# Reading a minibinder's interface with a MerR-type HTH protein

The starting design is a 64-residue minibinder that lays two helices and their connecting loop against its target, a bacterial HTH merR-type domain-containing protein.

Target sequence: MSQGLRIGEMSARTGVSAHTLRYYERVGLLQVVARDSGGRRRYSEADVTWVWFLLRLRQTDMPIAQMQHYAQLRRQGEGTMRQRLELLRAHGQELAARIEQLQEHQRALAAKIAFYEAEIRRPAEQEG

Starting design: MTIVEQAIEDAQEEVEDMVEYYAEGGGLQSPYRRRDFLEMLPILLRDMARELARAVERQAEADR

Co-folded model of the target and the binder:
């Protein structure tokens, strides 16, 4: 019985495009993906779980070199668990700083919107 | 298809996959994703140049 997902099924299951799945393989984030007798890629349930994790790292804009470093550490086994934790903590700190910066930009935009709302209301009063 | 032509097609597919990875979901609007893309692009170009040079060498050997 077949035990692996085809690339289209993997894409549907994970929400990650076939382009991204192929890119993950090319850059070593997915190990050599199993192939059936016709040469087609077959993804395991472990691959699904791993790709969901990689998607979270991408969604938070982790650079591909850091993702490769994390994957390399993970392949080395349990001995690198602290190093992997430290890598994720550093990424989380950078993400938090970016969220703060976006919130500052949001506040500046809100102030500009309020200024224009006031100006639209004011011209009739000034003419008055 | 020649050895060189196959290498060019392989390179085109690699570029497409990389570009789509970085562009999906409006990702290139992020300065962090743009910076990452721009850091990775020279690496891809150098690897492609090496592979094309090897393909030219293999083609020349095959043509002898």
């Amino acid at each position: 019985m077949s035990q692996g997902l085809r690339i289209g099924e993997m894409s549907a299951r994970t929400g990650v495009s076939a382009h991204t799945l192929r890119y993950y393989e090319r850059v070593g984030l997915l190990q050599v993906v199993a192939r059936d007798s016709g040469g087609r890629r077959r993804y395991s349930e472990a691959d699904v779980t791993w790709v969901w994790f990689l998607l979270r790292l991408r969604q938070t804009d982790m650079p591909i070199a850091q993702m490769q470093h994390y994957a390399q550490l993970r392949r080395q086994g349990e001995g690198t668990m602290r190093q992997r934790l430290e890598l994720l903590r550093a990424h989380g700190q950078e993400l938090a700083a970016r969220i703060e910066q976006l919130q500052e930009h949001q506040r500046a935009l809100a102030a500009k919107i309020a200024f224009y709302e006031a100006e639209i209301r004011r011209p009739a009063e000034q003419e008055g | 298809m020649t050895i060189v032509e196959q290498a060019i097609e392989d390179a085109q597919e690699e570029v497409e996959d990389m570009v789509e990875y970085y562009a999906e979901g409006g990702g290139l609007q992020s300065p962090y994703r743009r910076r990452d893309f721009l850091e990775m692009l020279p690496i891809l170009l150098r690897d492609m140049a090496r592979e094309l040079a090897r393909a030219v060498e293999r083609q020349a050997e095959a043509d002898r």

The binder's first helix runs along target H19, R22, Y23 and R26. Its loop reaches target S17, T20, R58 and D61, and its second helix lies against target D61, P63 and I64. All structures and binding effects here are computed rather than measured, so they may be mistaken. Each variant is built on, and compared with, the best design so far, called the working design.

## The first helix and the loop

Note on E14D: predicted binding goes up. In the binder's first helix, E14 rests against target R26, while the shorter aspartate keeps that contact and adds a salt bridge. The arginine also trades its bridge with binder D17 for one with binder D47. Since the charge is unchanged, the benefit probably comes from where the carboxylate sits. E14D joins the working design.

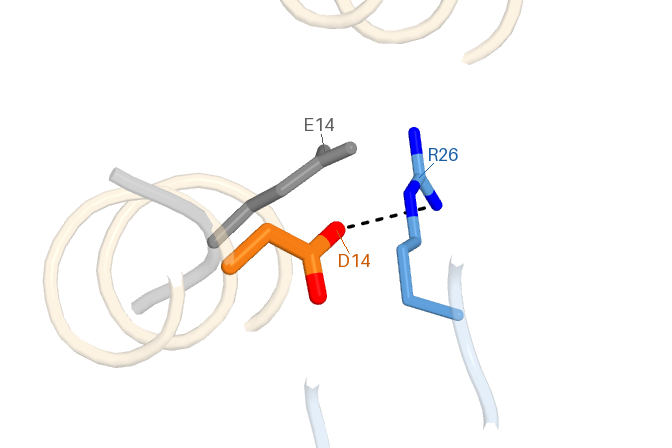
Binder edit E14D beside target R26, with the old side chain gray, the new one orange and the target in blue. Dashes in these pictures mark polar contacts in a single prediction; a bond that most other predictions lack is treated as absent in the text.

With E20A in place, the binder is expected to bind about the same. This first-helix position touches target H19 as either glutamate or alanine, suggesting that the acid group contributes little. The working design keeps E20.

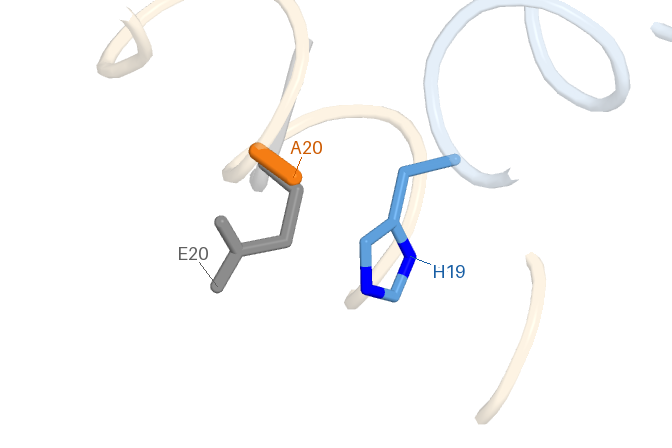
Binder edit E20A beside target H19.

With E24F, the binder is predicted to hold the target far less firmly. From the binder's loop, E24 hydrogen-bonds to target S17 and T20 and forms a salt bridge with target R58. Phenylalanine only leans on that arginine. Binder E20 picks up the hydrogen bonds, but apparently cannot make up for removing a carboxylate from this polar spot. E24 stays.

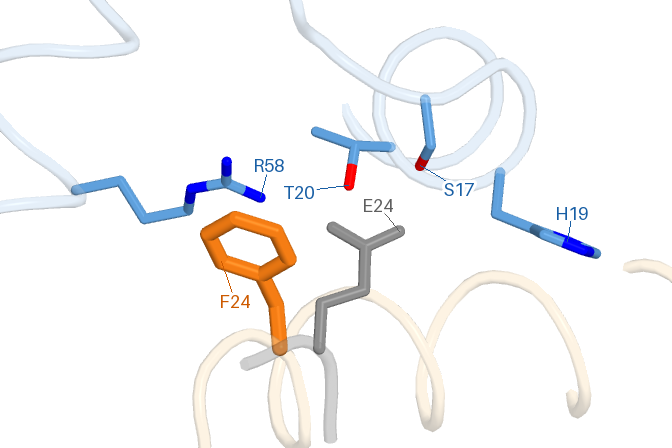
Binder edit E24F among target S17, H19, T20 and R58.

## Around target Y23 and R26

The L44I variant's predicted binding parallels that of the working design. Binder L44, in the second helix, only grazes target R26, and isoleucine is similarly peripheral to target Y23, R26 and V27. Binder Y22 gains a hydrogen bond to target Y23 while binder D47 loses its salt bridge, changes that may offset each other. The edit is not carried forward.

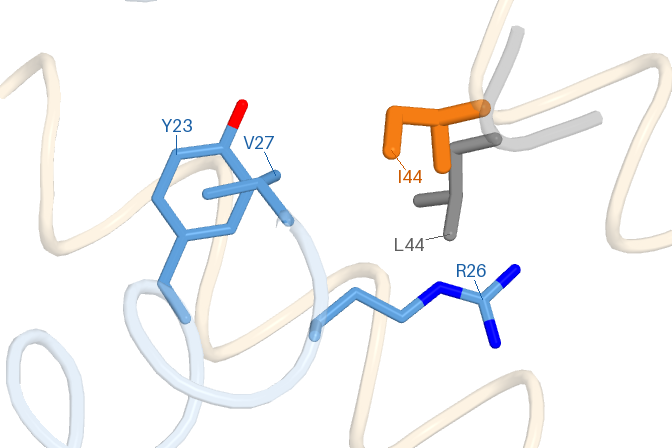
Binder edit L44I near target Y23, R26 and V27.

Looking at Y21T, the computed binding verdict is strongly unfavorable. Binder Y21 projects from the first helix and nestles among target T20, Y23, Y24, R58 and I64. Threonine hydrogen-bonds to target T20 but gives up the packing against Y24, R58 and I64, and binder E24 and D47 lose their salt bridges. A small side chain probably leaves too much of the ring's space empty, and Y21 remains.

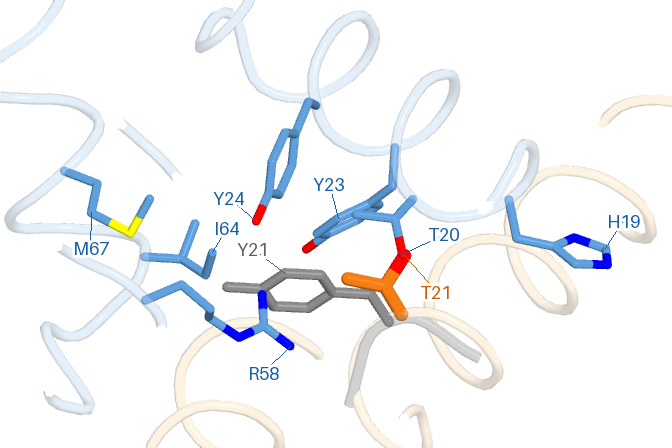
Binder edit Y21T among target T20, Y23, Y24, R58 and I64.

D47Y makes the design bind far worse in the prediction. Binder D47, on the second helix, pairs with target R26, and tyrosine cannot supply that charge. The variant cannot be placed reliably on the target, so there are no new contacts to explain the drop. L44I loses the same bridge at no evident cost, which hints that the bulky ring is the larger problem. The edit is dropped.

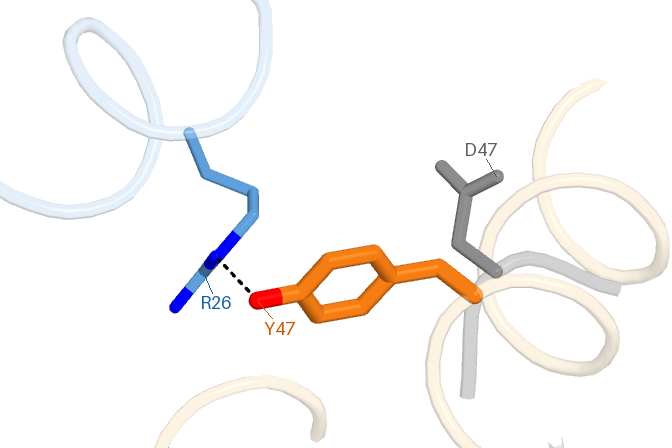
Binder edit D47Y with target R26.

Note on Y21N: modelled binding goes down. Asparagine hydrogen-bonds to target T20 and R58 and still touches target Y23, but lacks the tyrosine's packing against target Y24, R58 and I64. Binder E24 and D47 again lose their salt bridges. A new bridge from binder D36 to target R58 may help explain why the loss is milder than with threonine. The working design keeps its tyrosine.

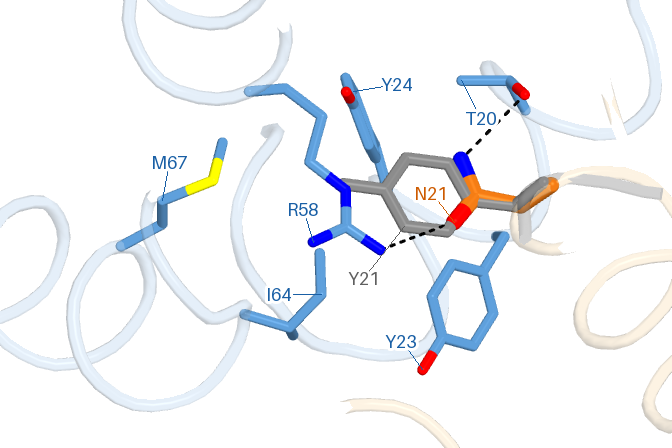
Binder edit Y21N among target T20, Y23, Y24, R58 and I64.

## Along the target helix from H19 to Y24

With D17E in place, the binder is expected to bind much worse. D17, in the binder's first helix, fits against target H19 and R22, hydrogen-bonding to the histidine and forming a salt bridge with the arginine. The glutamate variant yields no trustworthy bound arrangement. Its charge is the same, so the extra methylene presumably upsets a close geometric fit. D17 is retained.

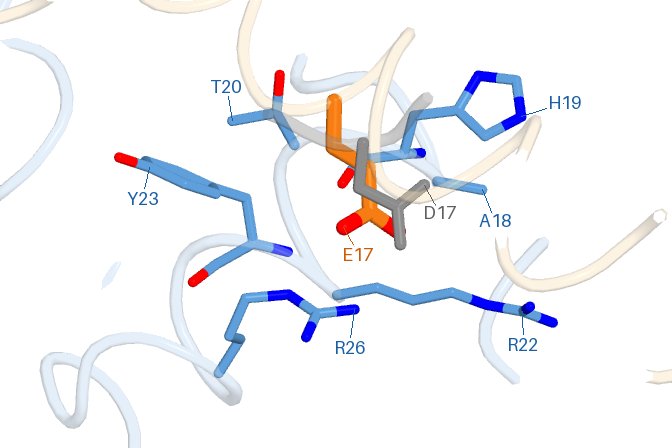
Binder edit D17E near target H19, R22, Y23 and R26.

With M18W, the binder is predicted to grip the target less firmly. Both side chains lie against target Y23 from the first helix, so the larger ring finds no new partner. Elsewhere, binder E13 loses a salt bridge with target R22, and binder R33 comes to rest on target R58. These contacts do not clearly explain the decline, though flexible methionine may fit more easily than a rigid indole. M18 stays.

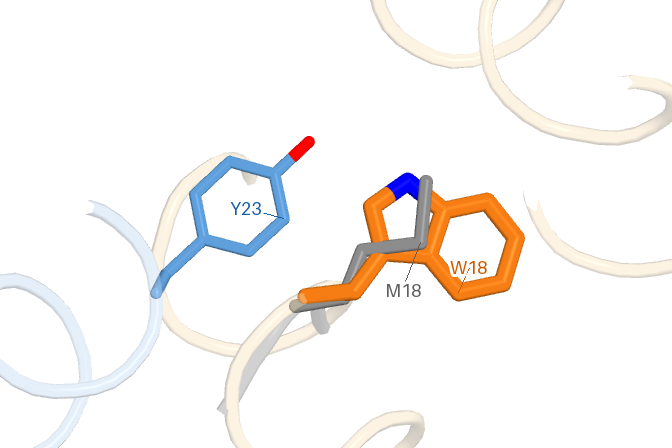
Binder edit M18W beside target Y23.

The D17F variant's computed binding falls far short of the working design's. Phenylalanine can reproduce neither the aspartate's hydrogen bond to target H19 nor its salt bridge with target R22, and no dependable complex emerges. Taken with D17E, this suggests that the site needs a side chain both short and acidic. The edit is left out.

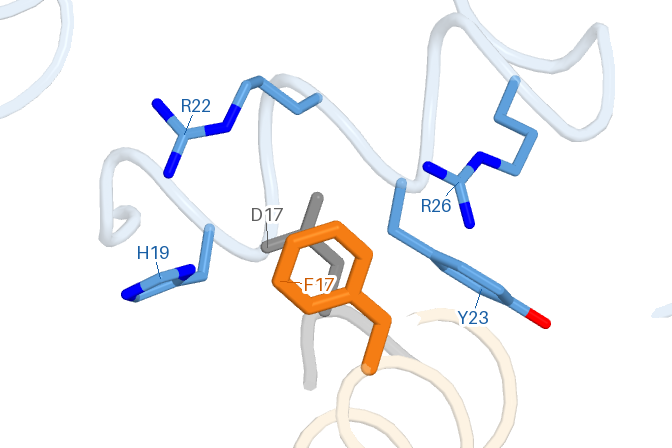
Binder edit D17F near target H19, R22, Y23 and R26.

For Y21Q, the predicted effect on binding is heavily unfavorable. The variant's placement is too uncertain to read contacts from. Glutamine reaches farther than threonine or asparagine, but like them it lacks the broad aromatic surface that probably lets binder Y21 span from target Y23 to I64. Tyrosine is kept again.

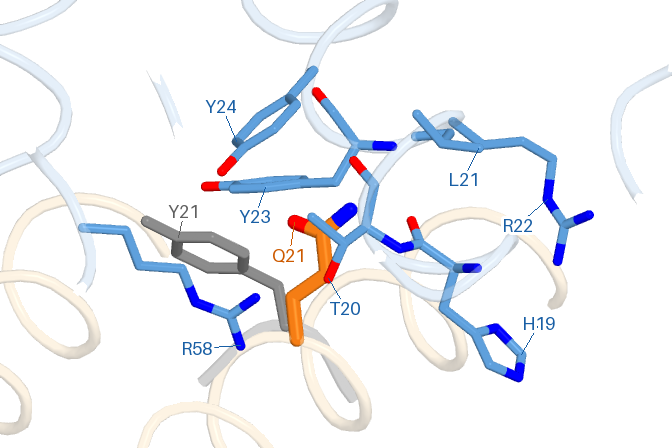
Binder edit Y21Q, laid onto the earlier design's pose, near target T20, Y23, Y24 and R58.

## The target's D61 loop and the area around R22

Y32D makes the design bind worse in the model. Binder Y32, early in the second helix, lies against target D61 and R98. Aspartate gives up that packing and puts a negative charge close to target D61. Lost surface and repulsion probably both contribute, and this variant cannot separate them. Y32 remains.

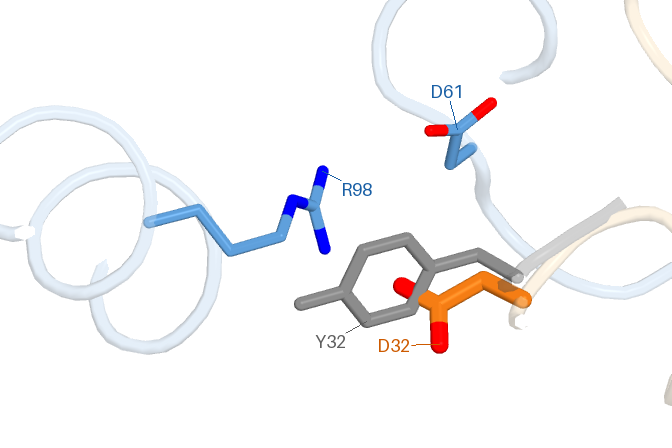
Binder edit Y32D with target D61 and R98.

Note on E13Q: predicted binding rises. In the first helix, binder E13 forms a salt bridge with target R22, whereas glutamine simply rests against it. Meanwhile, binder Y22 gains a hydrogen bond to target Y23, binder L44 settles against target R26, and binder D47 loses its bridge to that arginine. The gain may reflect these wider adjustments, since the local contact does not explain it. E13Q joins E14D in the working design.

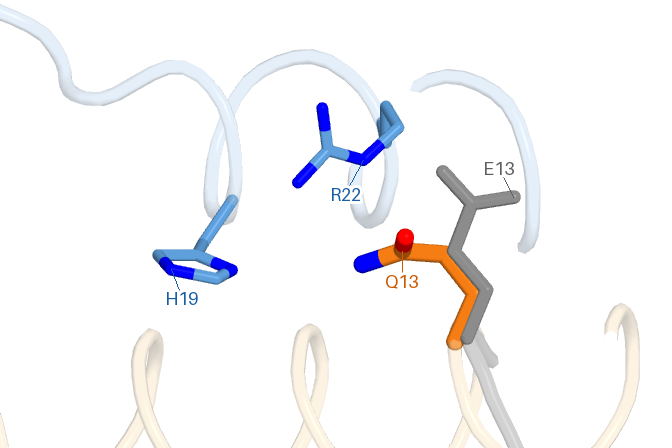
Binder edit E13Q near target H19 and R22.

With D36N in place, the binder is expected to bind far more weakly. From the second helix, binder D36 sits against target P63 and I64 and hydrogen-bonds to the I64 backbone. Asparagine keeps only the proline contact. Binder E24 also loses its hydrogen bond to target S17, and the binder's S30 hydrogen bond and R33 packing at target D61 disappear. A carboxylate is a strong acceptor for a backbone NH, so D36 may anchor this whole region. It stays.

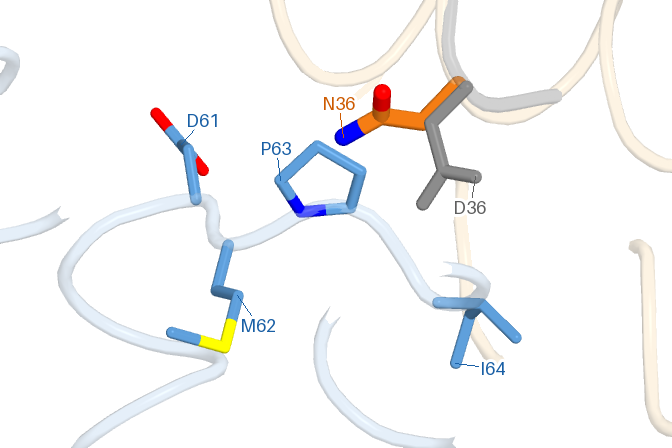
Binder edit D36N beside target D61, M62, P63 and I64.

## Beside target H19 and R26

With E20A, now on the background containing E13Q, the binder is predicted to hold the target about as firmly. Alanine again preserves the contact with target H19. Binder Y22 loses its hydrogen bond to target Y23, apparently at little cost. The working design is unchanged.

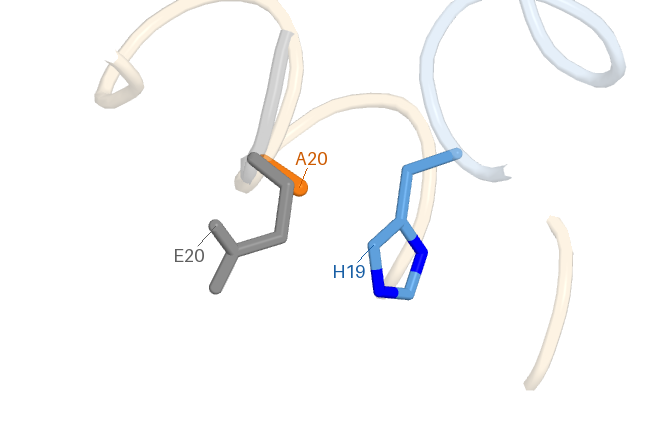
Binder edit E20A next to target H19.

The M48L variant's predicted binding outperforms that of the working design. This second-helix position only brushes target R26 with either side chain, and the hydrogen bond from binder Y22 to target Y23 is lost, so the contacts do not account for the gain. Leucine is less flexible than methionine and might steady the binder's own packing. M48L is carried forward.

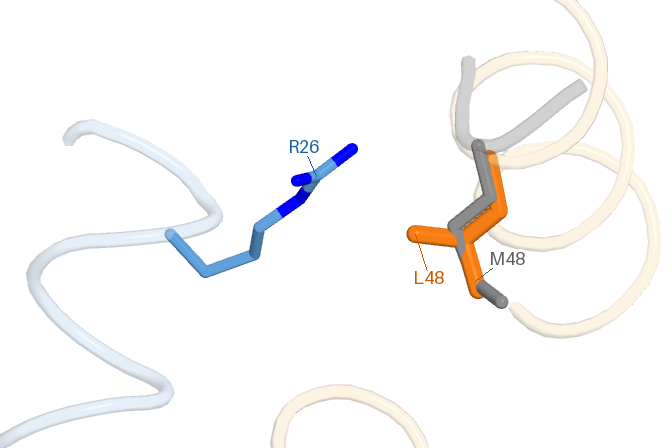
Binder edit M48L near target R26.

## The interface as a whole

The best design overall combines E13Q, E14D and M48L, and is predicted to bind far better than the start, with a confidently modelled interface.

Final design: MTIVEQAIEDAQQDVEDMVEYYAEGGGLQSPYRRRDFLEMLPILLRDLARELARAVERQAEADR

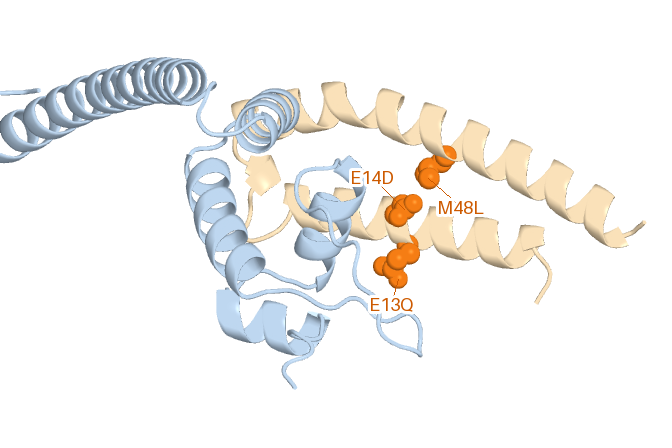
The final complex, with the target pale blue, the binder pale orange and side chains that differ from the start as orange spheres.

The predictions favor a large aromatic side chain surrounded by precisely placed acids. Binder Y21 spans the patch formed by target T20, Y23, Y24, R58 and I64. Short aspartates suit binder position 14, facing target R26, and position 17, facing target H19 and R22. Binder E24 serves target S17, T20 and R58, while binder D36 holds the target's I64 backbone. Around these, the models prefer the binder's M18 against target Y23, its Y32 against target D61 and R98, neutral glutamine at 13 and leucine at 48. Binder positions 20 and 44 tolerate alanine and isoleucine, respectively.

On the binder, the predictions argue against smaller polar residues at 21, aromatic replacements for the acids at 17, 24 and 47, tryptophan at 18, and an acid at 32 beside target D61. They also disfavor lengthening D17 or neutralizing D36, however conservative those edits look in the sequence.